Side-chain recognition between a nanobody and FliG

The target is the flagellar motor switch protein FliG from Bacillaceae, possibly a single domain of it: MKIFLCGSNQLSTFDRAEIKSFLHEYAHKHEIHILCYKTIESEVLRFFVENEHLASHLFIYTIQPLHTFTEEFQKVVSFLYEQGAYIRSFDHENAAIYRSIYVSFVKQIVEDMDLVICFYNGDKHTAIIPIDIAKEIQKDAIIYDLPGTQATKANETFEQKLRM

The starting binder is a nanobody (VHH): QVQLQESGGGLVQAGGSLRLSCAASGSILSIFLMGWYRQAPGKEREQVAGIFSGGRAYYADSVKGRFTISRDNDTVYLQMNSLKPEDTAVYYCAAIARSSDDSRSWRDYWGQGTQVTVSS

Co-folded model of the target and the binder:
């Protein structure tokens, strides 16, 4: 299956454990598609860095060109690409990513997917936008409830580096 | 082909309990996910609960803490406790699975639905 993963970008330690356990069980059987924009991408990328033999199952999307991201993000994506991951940049050059632009790129990705899974802890309603899009275009979509919204400071440091 | 057969629906008073069952049968190669959806009159079908092949379960917020999904082989159960009138709906079993008749394709399978009515 081609599975698009999305969800809450503020993750607790328990939330991260749930996502990691899902990937451990299913990443070797399916395609894992992730749009790296204010979602669970830090935990997904961490999983594949720690399990680089699975990298050929990972499909990474960016709205803006890769060179506009932090040096740490570029190193992680380049490493995963060397291990067999796929990357597609939409190369949107404008500094602002309006909601309509975000929605258009998500729709473009989701049209080719078999399933959308949203790992959601109730933090922000914008995290479930890909679920609404999947329903609109009649794609299978589920909301996977996460246990909480509290994050540890140690894990926040790793996420901060990737997003910078 | 894969067939889903639901049972256990009915009429119950508020605060009561019901247990729904869904048995999958036919030429089953693998089941990725089994779960329950519900649809009240005039409303959209909504997710209730699901369980992955590895045993991980997920729940809609409206049922969390009251409903428990479980799996025994190719049968899934929904234990519904502390039922409320707003739980009144047709409950559908669904699965994402592969049949041995078409081993290259993941497909959606749906039961016919079972009525659950919760009286106040």
């Amino acid at each position: 299956m081609k599975i698009f993963l999305c969800g809450s970008n503020q993750l607790s330690t328990f939330d991260r454990a749930e996502i990691k356990s899902f990937l451990h069980e299913y990443a070797h059987k399916h395609e894992i598609h992730i749009l790296c924009y204010k979602t669970i991408e830090s935990e997904v990328l961490r999983f594949f860095v720690e399990n680089e033999h699975l990298a050929s199952h990972l499909f990474i999307y960016t709205i803006q060109p890769l060179h506009t991201f932090t040096e740490e993000f570029q190193k992680v994506v380049s490493f995963l690409y060397e291990q067999g991951a796929y990357i597609r940049s939409f190369d949107h050059e404008n500094a602002a990513i309006y909601r309509s632009i975000y929605v258009s790129f998500v729709k473009q990705i989701v049209e080719d997917m078999d399933l959308v899974i949203c790992f959601y802890n109730g933090d922000k309603h914008t995290a479930i936008i890909p679920i609404d899009i999947a329903k609109e275009i009649q794609k299978d979509a589920i909301i996977y409830d996460l246990p909480g919204t509290q994050a540890t400071k140690a894990n926040e440091t790793f996420e901060q580096k990737l997003r910078m | 082909q894969v067939q889903l057969q639901e049972s256990g629906g009915g009429l119950v008073q508020a605060g009561g309990s019901l247990r729904l069952s869904c048995a999958a049968s036919g030429s089953i190669l693998s089941i990725f996910l089994m779960g329950w959806y519900r649809q009240a009159p005039g409303k959209e079908r909504e997710q209730v609960a699901g369980i992955f092949s590895g045993g991980r379960a997920y729940y809609a917020d409206s049922v969390k803490g009251r409903f428990t999904i479980s799996r025994d082989n190719d049968t899934v159960y929904l234990q519904m406790n502390s039922l409320k009138p707003e739980d009144t709906a047709v409950y559908y079993c669904a699965a994402i699975a592969r049949s041995s008749d078409d081993s290259r394709s993941w497909r959606d399978y749906w039961g016919q639905g079972t009525q659950v009515t919760v009286s106040s």

Numbering is sequential along each chain and follows no antibody scheme. On the target, the site joins a helical face (Glu18, Ser21, Phe22, Glu25 and Tyr26) to strands bearing Ile3, Leu115, Ile117 and the stretch from Ala141 to Asp145. Loops contribute Met1, His30, Asp114, Asp140 and Leu146. The surface thus combines hydrophobic and aromatic side chains with several acidic ones.

The starting nanobody lays CDR2 against the helical face and the strand around target Tyr144. Its CDR1 residue Phe32 sits among target Met1, Ile3, Tyr26, His30 and Leu115, while CDR3 lies by Met1, Leu115 and Asp140. From the binder's framework, Gln47 hydrogen-bonds to the backbone of target Ile143, and Lys64 forms a salt bridge with target Asp145.

All structures and effects here are computed predictions, and real binding may differ. Each design is made from, and compared with, the best one so far, called the parent.

1. Y58R makes computed binding go down sharply. In the parent, this CDR2 tyrosine rests on target Ile142 and Tyr144; with arginine, the binder can no longer be placed reliably. A flexible, charged side chain is probably a poor substitute for a flat ring on this nonpolar patch, even with acidic residues in the site.

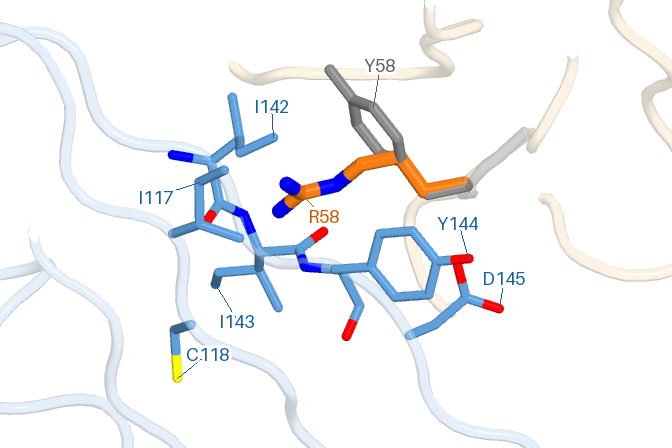
Y58R is laid onto the parent's pose, with the old side chain in gray, the new one in orange and target residues, including Ile142 and Tyr144, in blue. The close-ups each come from a single predicted structure, whose polar contacts are dashed; the text goes by what most predictions agree on, which may be fewer bonds.

2. I96T, in CDR3, ranks far worse. The isoleucine lies against target Met1 and Leu115, and the threonine design yields no dependable model of the complex. Threonine keeps the branched shape but is smaller and carries a hydroxyl, which suggests that these target residues need fuller hydrophobic cover.

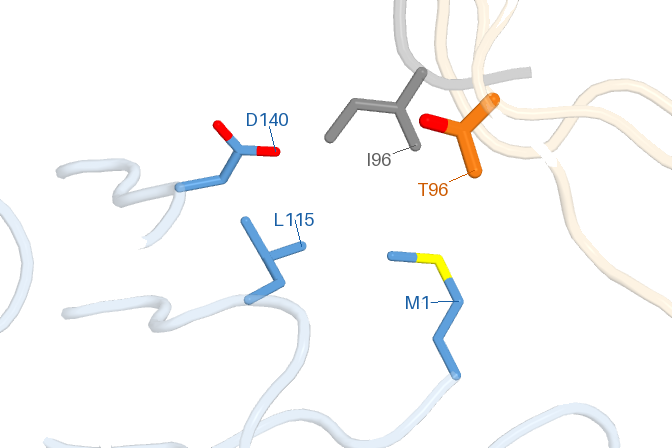
I96T is shown with target Met1, Leu115 and Asp140.

3. I96L is predicted to be beneficial, and this design becomes the parent. Leucine meets target Met1 and Leu115 just as isoleucine does, but branches farther from the backbone and may fit them more comfortably. Elsewhere, binder Arg56 gains a hydrogen bond to the backbone of target Ser21 and contact with Phe22. Binder Ser53 loses its backbone hydrogen bond to target Tyr26, and binder Trp106 loses contact with target His30. The benefit could therefore come partly from a resettling of the wider interface.

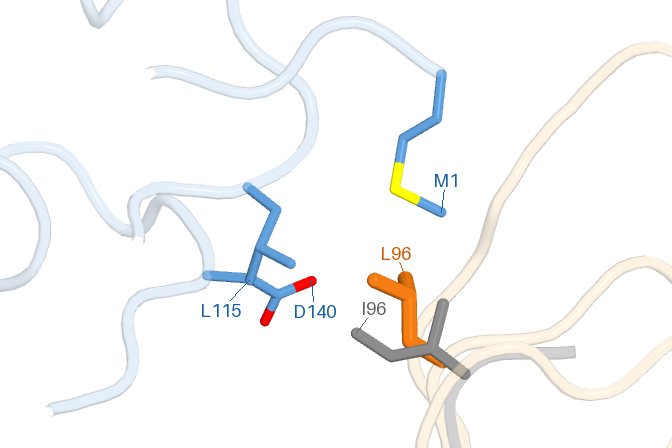
I96L is shown beside target Met1, Leu115 and Asp140.

4. With R56L, in CDR2, computed binding goes down steeply. The parent's arginine forms salt bridges with target Glu18 and Glu25, hydrogen-bonds to the side chain and backbone of Ser21, and leans on Ser21 and Phe22. Leucine can make none of the polar interactions, a plausible reason why its binding mode is left uncertain.

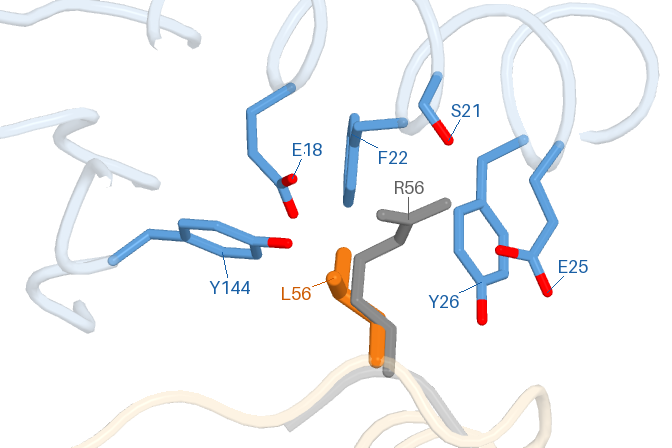
R56L is overlaid on the parent's pose near target Glu18, Ser21, Phe22 and Glu25.

5. L96M is predicted to be strongly deleterious. Leucine's contact with target Met1 and Leu115 gives way to a complex too uncertain to interpret. Since methionine is also nonpolar, hydrophobicity alone seems insufficient here. The compact, branched forms of leucine and isoleucine may suit the space better than a longer chain with more freedom to lose on binding.

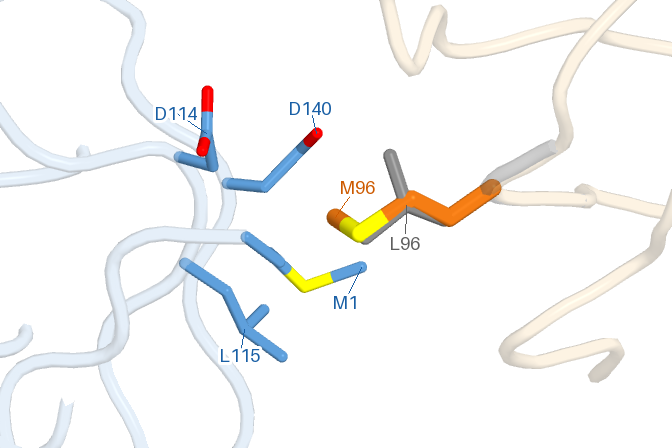
L96M is placed on the parent's pose with target Met1, Asp114, Leu115 and Asp140.

6. The Y59P design ranks far below the parent. Tyr59, in the binder's CDR2, hydrogen-bonds to target Asp145 through its backbone, and no reliable arrangement emerges with proline. Proline lacks an amide hydrogen and restricts the main chain, so it probably removes that bond or distorts the segment next to binder Tyr58. Even a backbone contact can depend on which residue is present.

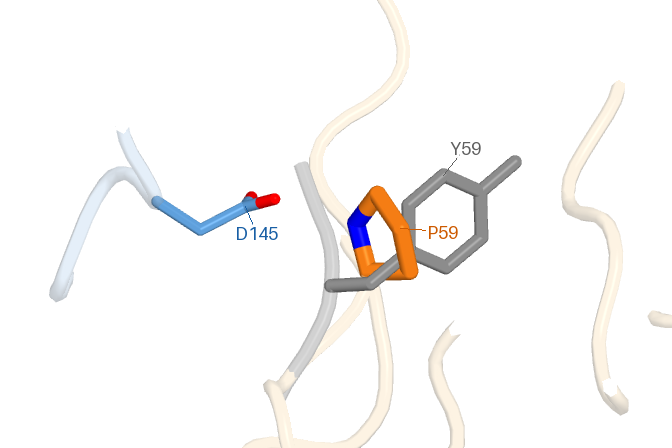
Y59P is superimposed on the parent's pose beside target Asp145.

7. R56A also ranks far worse. Alanine removes nearly all of the side chain that reaches target Glu18, Ser21, Phe22 and Glu25, and the binder's placement becomes doubtful. Taken with the leucine result, this suggests that a purely aliphatic residue, small or large, serves the helical face poorly.

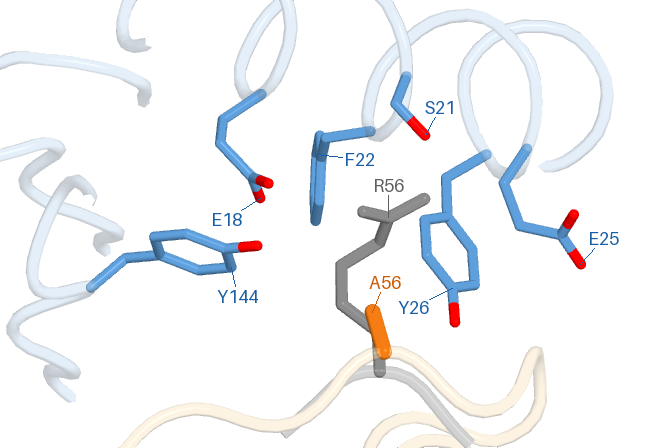
R56A is shown with target Glu18, Ser21, Phe22 and Glu25.

8. W106K, in CDR3, sends computed binding far down. The parent's tryptophan lies against target Met1, whereas the lysine design has no well-defined position on the target. That modest contact hardly explains so large a loss. The indole may shield neighbouring nonpolar groups or support the shape of CDR3 in a way that lysine cannot.

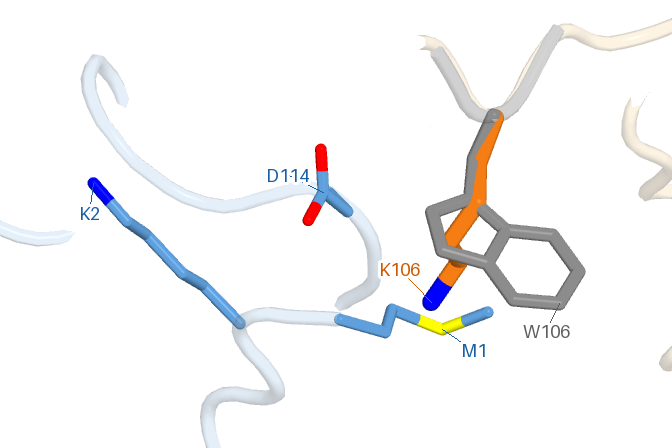
W106K is laid onto the parent's pose near target Met1, Lys2 and Asp114.

9. Y58L is predicted to be highly deleterious. Leucine keeps the tyrosine's contact with target Tyr144 but loses Ile142, and the nanobody shifts. Binder Gln47 gives up its hydrogen bond to the backbone of target Ile143, and binder Phe52 parts from target Tyr26 and Ile117. With arginine and leucine both faring badly, the tyrosine appears to span Ile142 and Tyr144 in a way that keeps neighbouring contacts aligned.

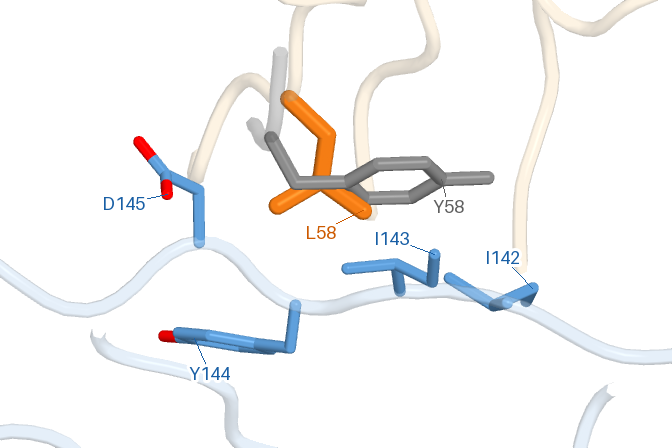
Y58L is shown against target Ile142, Ile143, Tyr144 and Asp145.

10. F32L, in CDR1, ranks much worse. The phenylalanine nestles among target Met1, Tyr26, His30 and Leu115, and leucine leaves the complex without a trustworthy geometry. A smaller, nonplanar side chain probably cannot bridge these residues or engage the rings of Tyr26 and His30 as well.

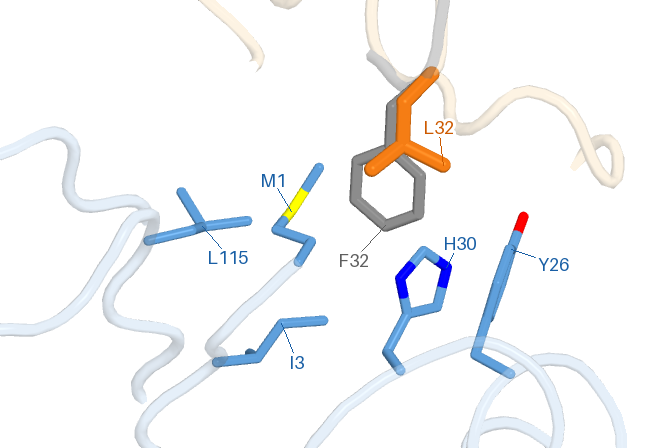
F32L is overlaid on the parent's pose among target Met1, Ile3, Tyr26, His30 and Leu115.

11. With D108T, in CDR3, computed binding goes up. The parent's aspartate sits close to target Asp140, bringing negative charges together. Threonine is neutral and hydrogen-bonds to that same residue, so a likely repulsion becomes an attraction. Binder Trp106 also gains contact with target Asp114. The new parent carries I96L + D108T.

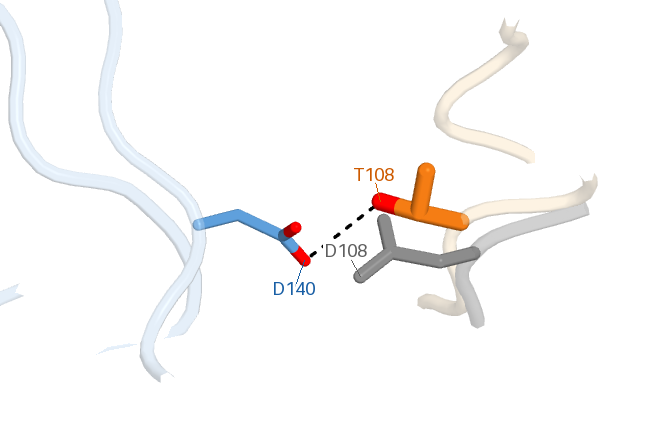
D108T is shown next to target Asp140.

12. R56D ranks worse. The arginine's salt bridges to target Glu18 and Glu25 and its hydrogen bonds to Ser21 disappear, and aspartate only grazes Phe22, Tyr26 and Tyr144. A short, negative side chain is presumably ill suited to a helix bearing glutamates. New contact between binder Phe32 and target Ile3 does not make up the difference.

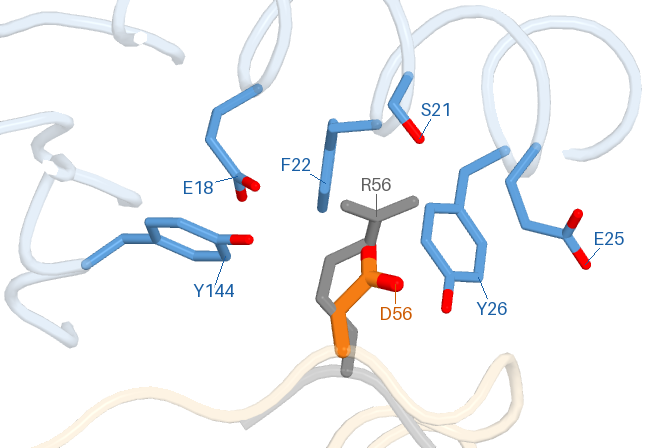
R56D is shown with target Glu18, Ser21, Phe22, Glu25, Tyr26 and Tyr144.

13. R56H ranks better and is carried forward with I96L + D108T. Histidine gives up the salt bridges but keeps the hydrogen bonds to the side chain and backbone of target Ser21, and adds a hydrogen bond to Tyr26. Like arginine, it fits against target Ser21, Phe22 and Tyr144, and its packing extends to Glu25 and Tyr26. Binder Phe32 also gains contact with target Ile3. Salt bridges therefore appear dispensable at position 56, provided the side chain combines hydrogen bonding with a close fit.

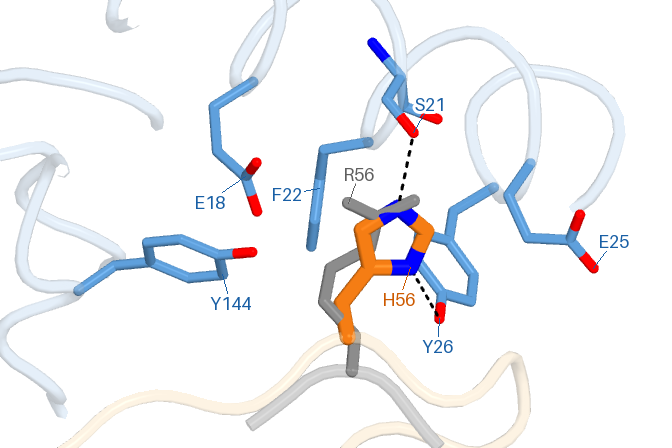
R56H is shown among target Ser21, Phe22, Glu25, Tyr26 and Tyr144.

14. F32W is predicted to be deleterious. Tryptophan retains the phenylalanine's contacts with target Met1, Ile3, Tyr26, His30 and Leu115, and reaches Phe22 as well. Binder Leu33 gains contact with target Ile142, while binder Trp106 loses target Asp114. These contacts do not readily explain the decline, though the larger ring may crowd a space that phenylalanine already fills.

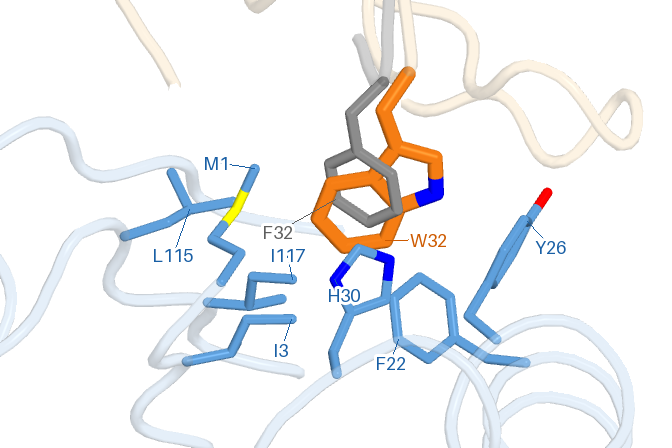
F32W is shown with target Met1, Ile3, Phe22, Tyr26, His30 and Leu115.

15. H56V brings computed binding down. Valine touches only target Tyr144, losing the histidine's hydrogen bonds to Ser21 and Tyr26 and its fit along the helix. Binder Phe32 and Trp106 pick up contacts with target Phe22 and His30, respectively, and binder Ser53 hydrogen-bonds to target Tyr26, but these gains do not compensate. The result again points to a need for polar groups that can reach the helix.

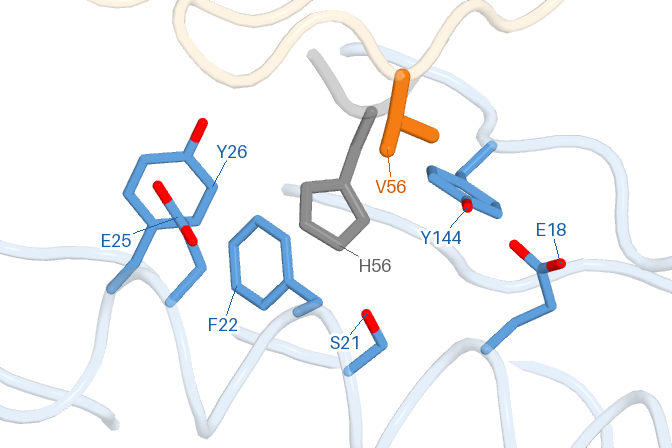
H56V is shown near target Ser21, Phe22, Glu25, Tyr26 and Tyr144.

16. F52Y, in CDR2, ranks far worse. The phenylalanine is surrounded by target Phe22, Tyr26, Ile117, Ile142 and Tyr144, where helix and strands meet. Tyrosine adds only a hydroxyl, yet the prediction no longer settles on a binding mode. This largely nonpolar pocket probably lacks either room for the hydroxyl or a partner to replace the water it would shed.

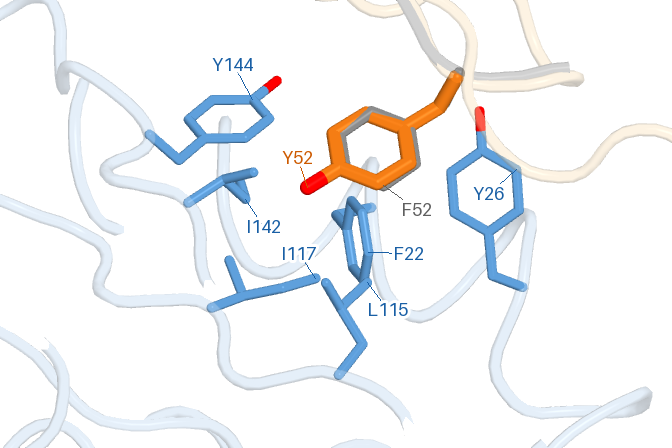
F52Y is placed on the parent's pose among target Phe22, Tyr26, Ile117, Ile142 and Tyr144.

17. A57T, in CDR2, is predicted to be about neutral, and the parent is retained. Alanine and threonine alike make only glancing contact with target Tyr144 and Asp145. Although it lies between binder His56 and Tyr58, this side chain seems to take little part in recognition.

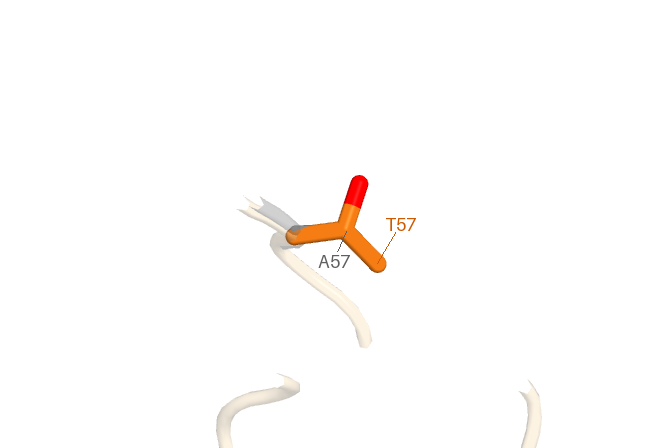
A57T is shown with no target residue close enough to be drawn.

The best design carries R56H + I96L + D108T. It ranks far better than the starting nanobody, and its interface is predicted with confidence.

Its sequence is: QVQLQESGGGLVQAGGSLRLSCAASGSILSIFLMGWYRQAPGKEREQVAGIFSGGHAYYADSVKGRFTISRDNDTVYLQMNSLKPEDTAVYYCAALARSSDDSRSWRTYWGQGTQVTVSS

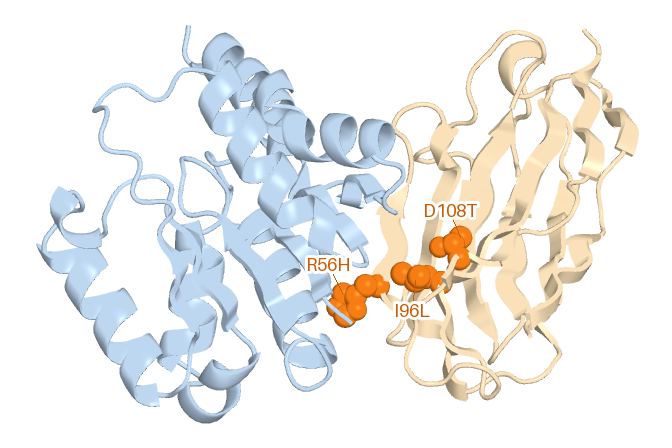
The final complex has the target in pale blue and the binder in pale orange, with the side chains changed by R56H + I96L + D108T as orange spheres.

Against this target, the predictions favor a closely fitted aromatic core. Binder Phe52 fills the junction of helix and strands, Phe32 sits among target Met1, Ile3, Tyr26, His30 and Leu115, and binder Tyr58 spans target Ile142 and Tyr144. Around target Met1, they favor leucine at binder position 96, ahead of isoleucine, and tryptophan at 106.

Beside that core, the preferred residues make specific polar contacts. Binder position 56 does best with histidine, followed by arginine, both of which pack along the helix and hydrogen-bond to target Ser21. At binder position 108, a neutral hydrogen-bond donor, threonine, suits target Asp140. The best design also retains the links from binder Lys64 and the Tyr59 backbone to target Asp145, and from binder Gln47 to the backbone of target Ile143, although Lys64 and Gln47 are untested.

On the binder, the predictions disfavor aspartate at 56 or 108, aliphatic residues at 56, proline at 59, and loss of the ring at 32, 58 or 106. They also caution against seemingly conservative changes in the core: tyrosine at 52, tryptophan at 32, and methionine or threonine at 96 all lower computed binding.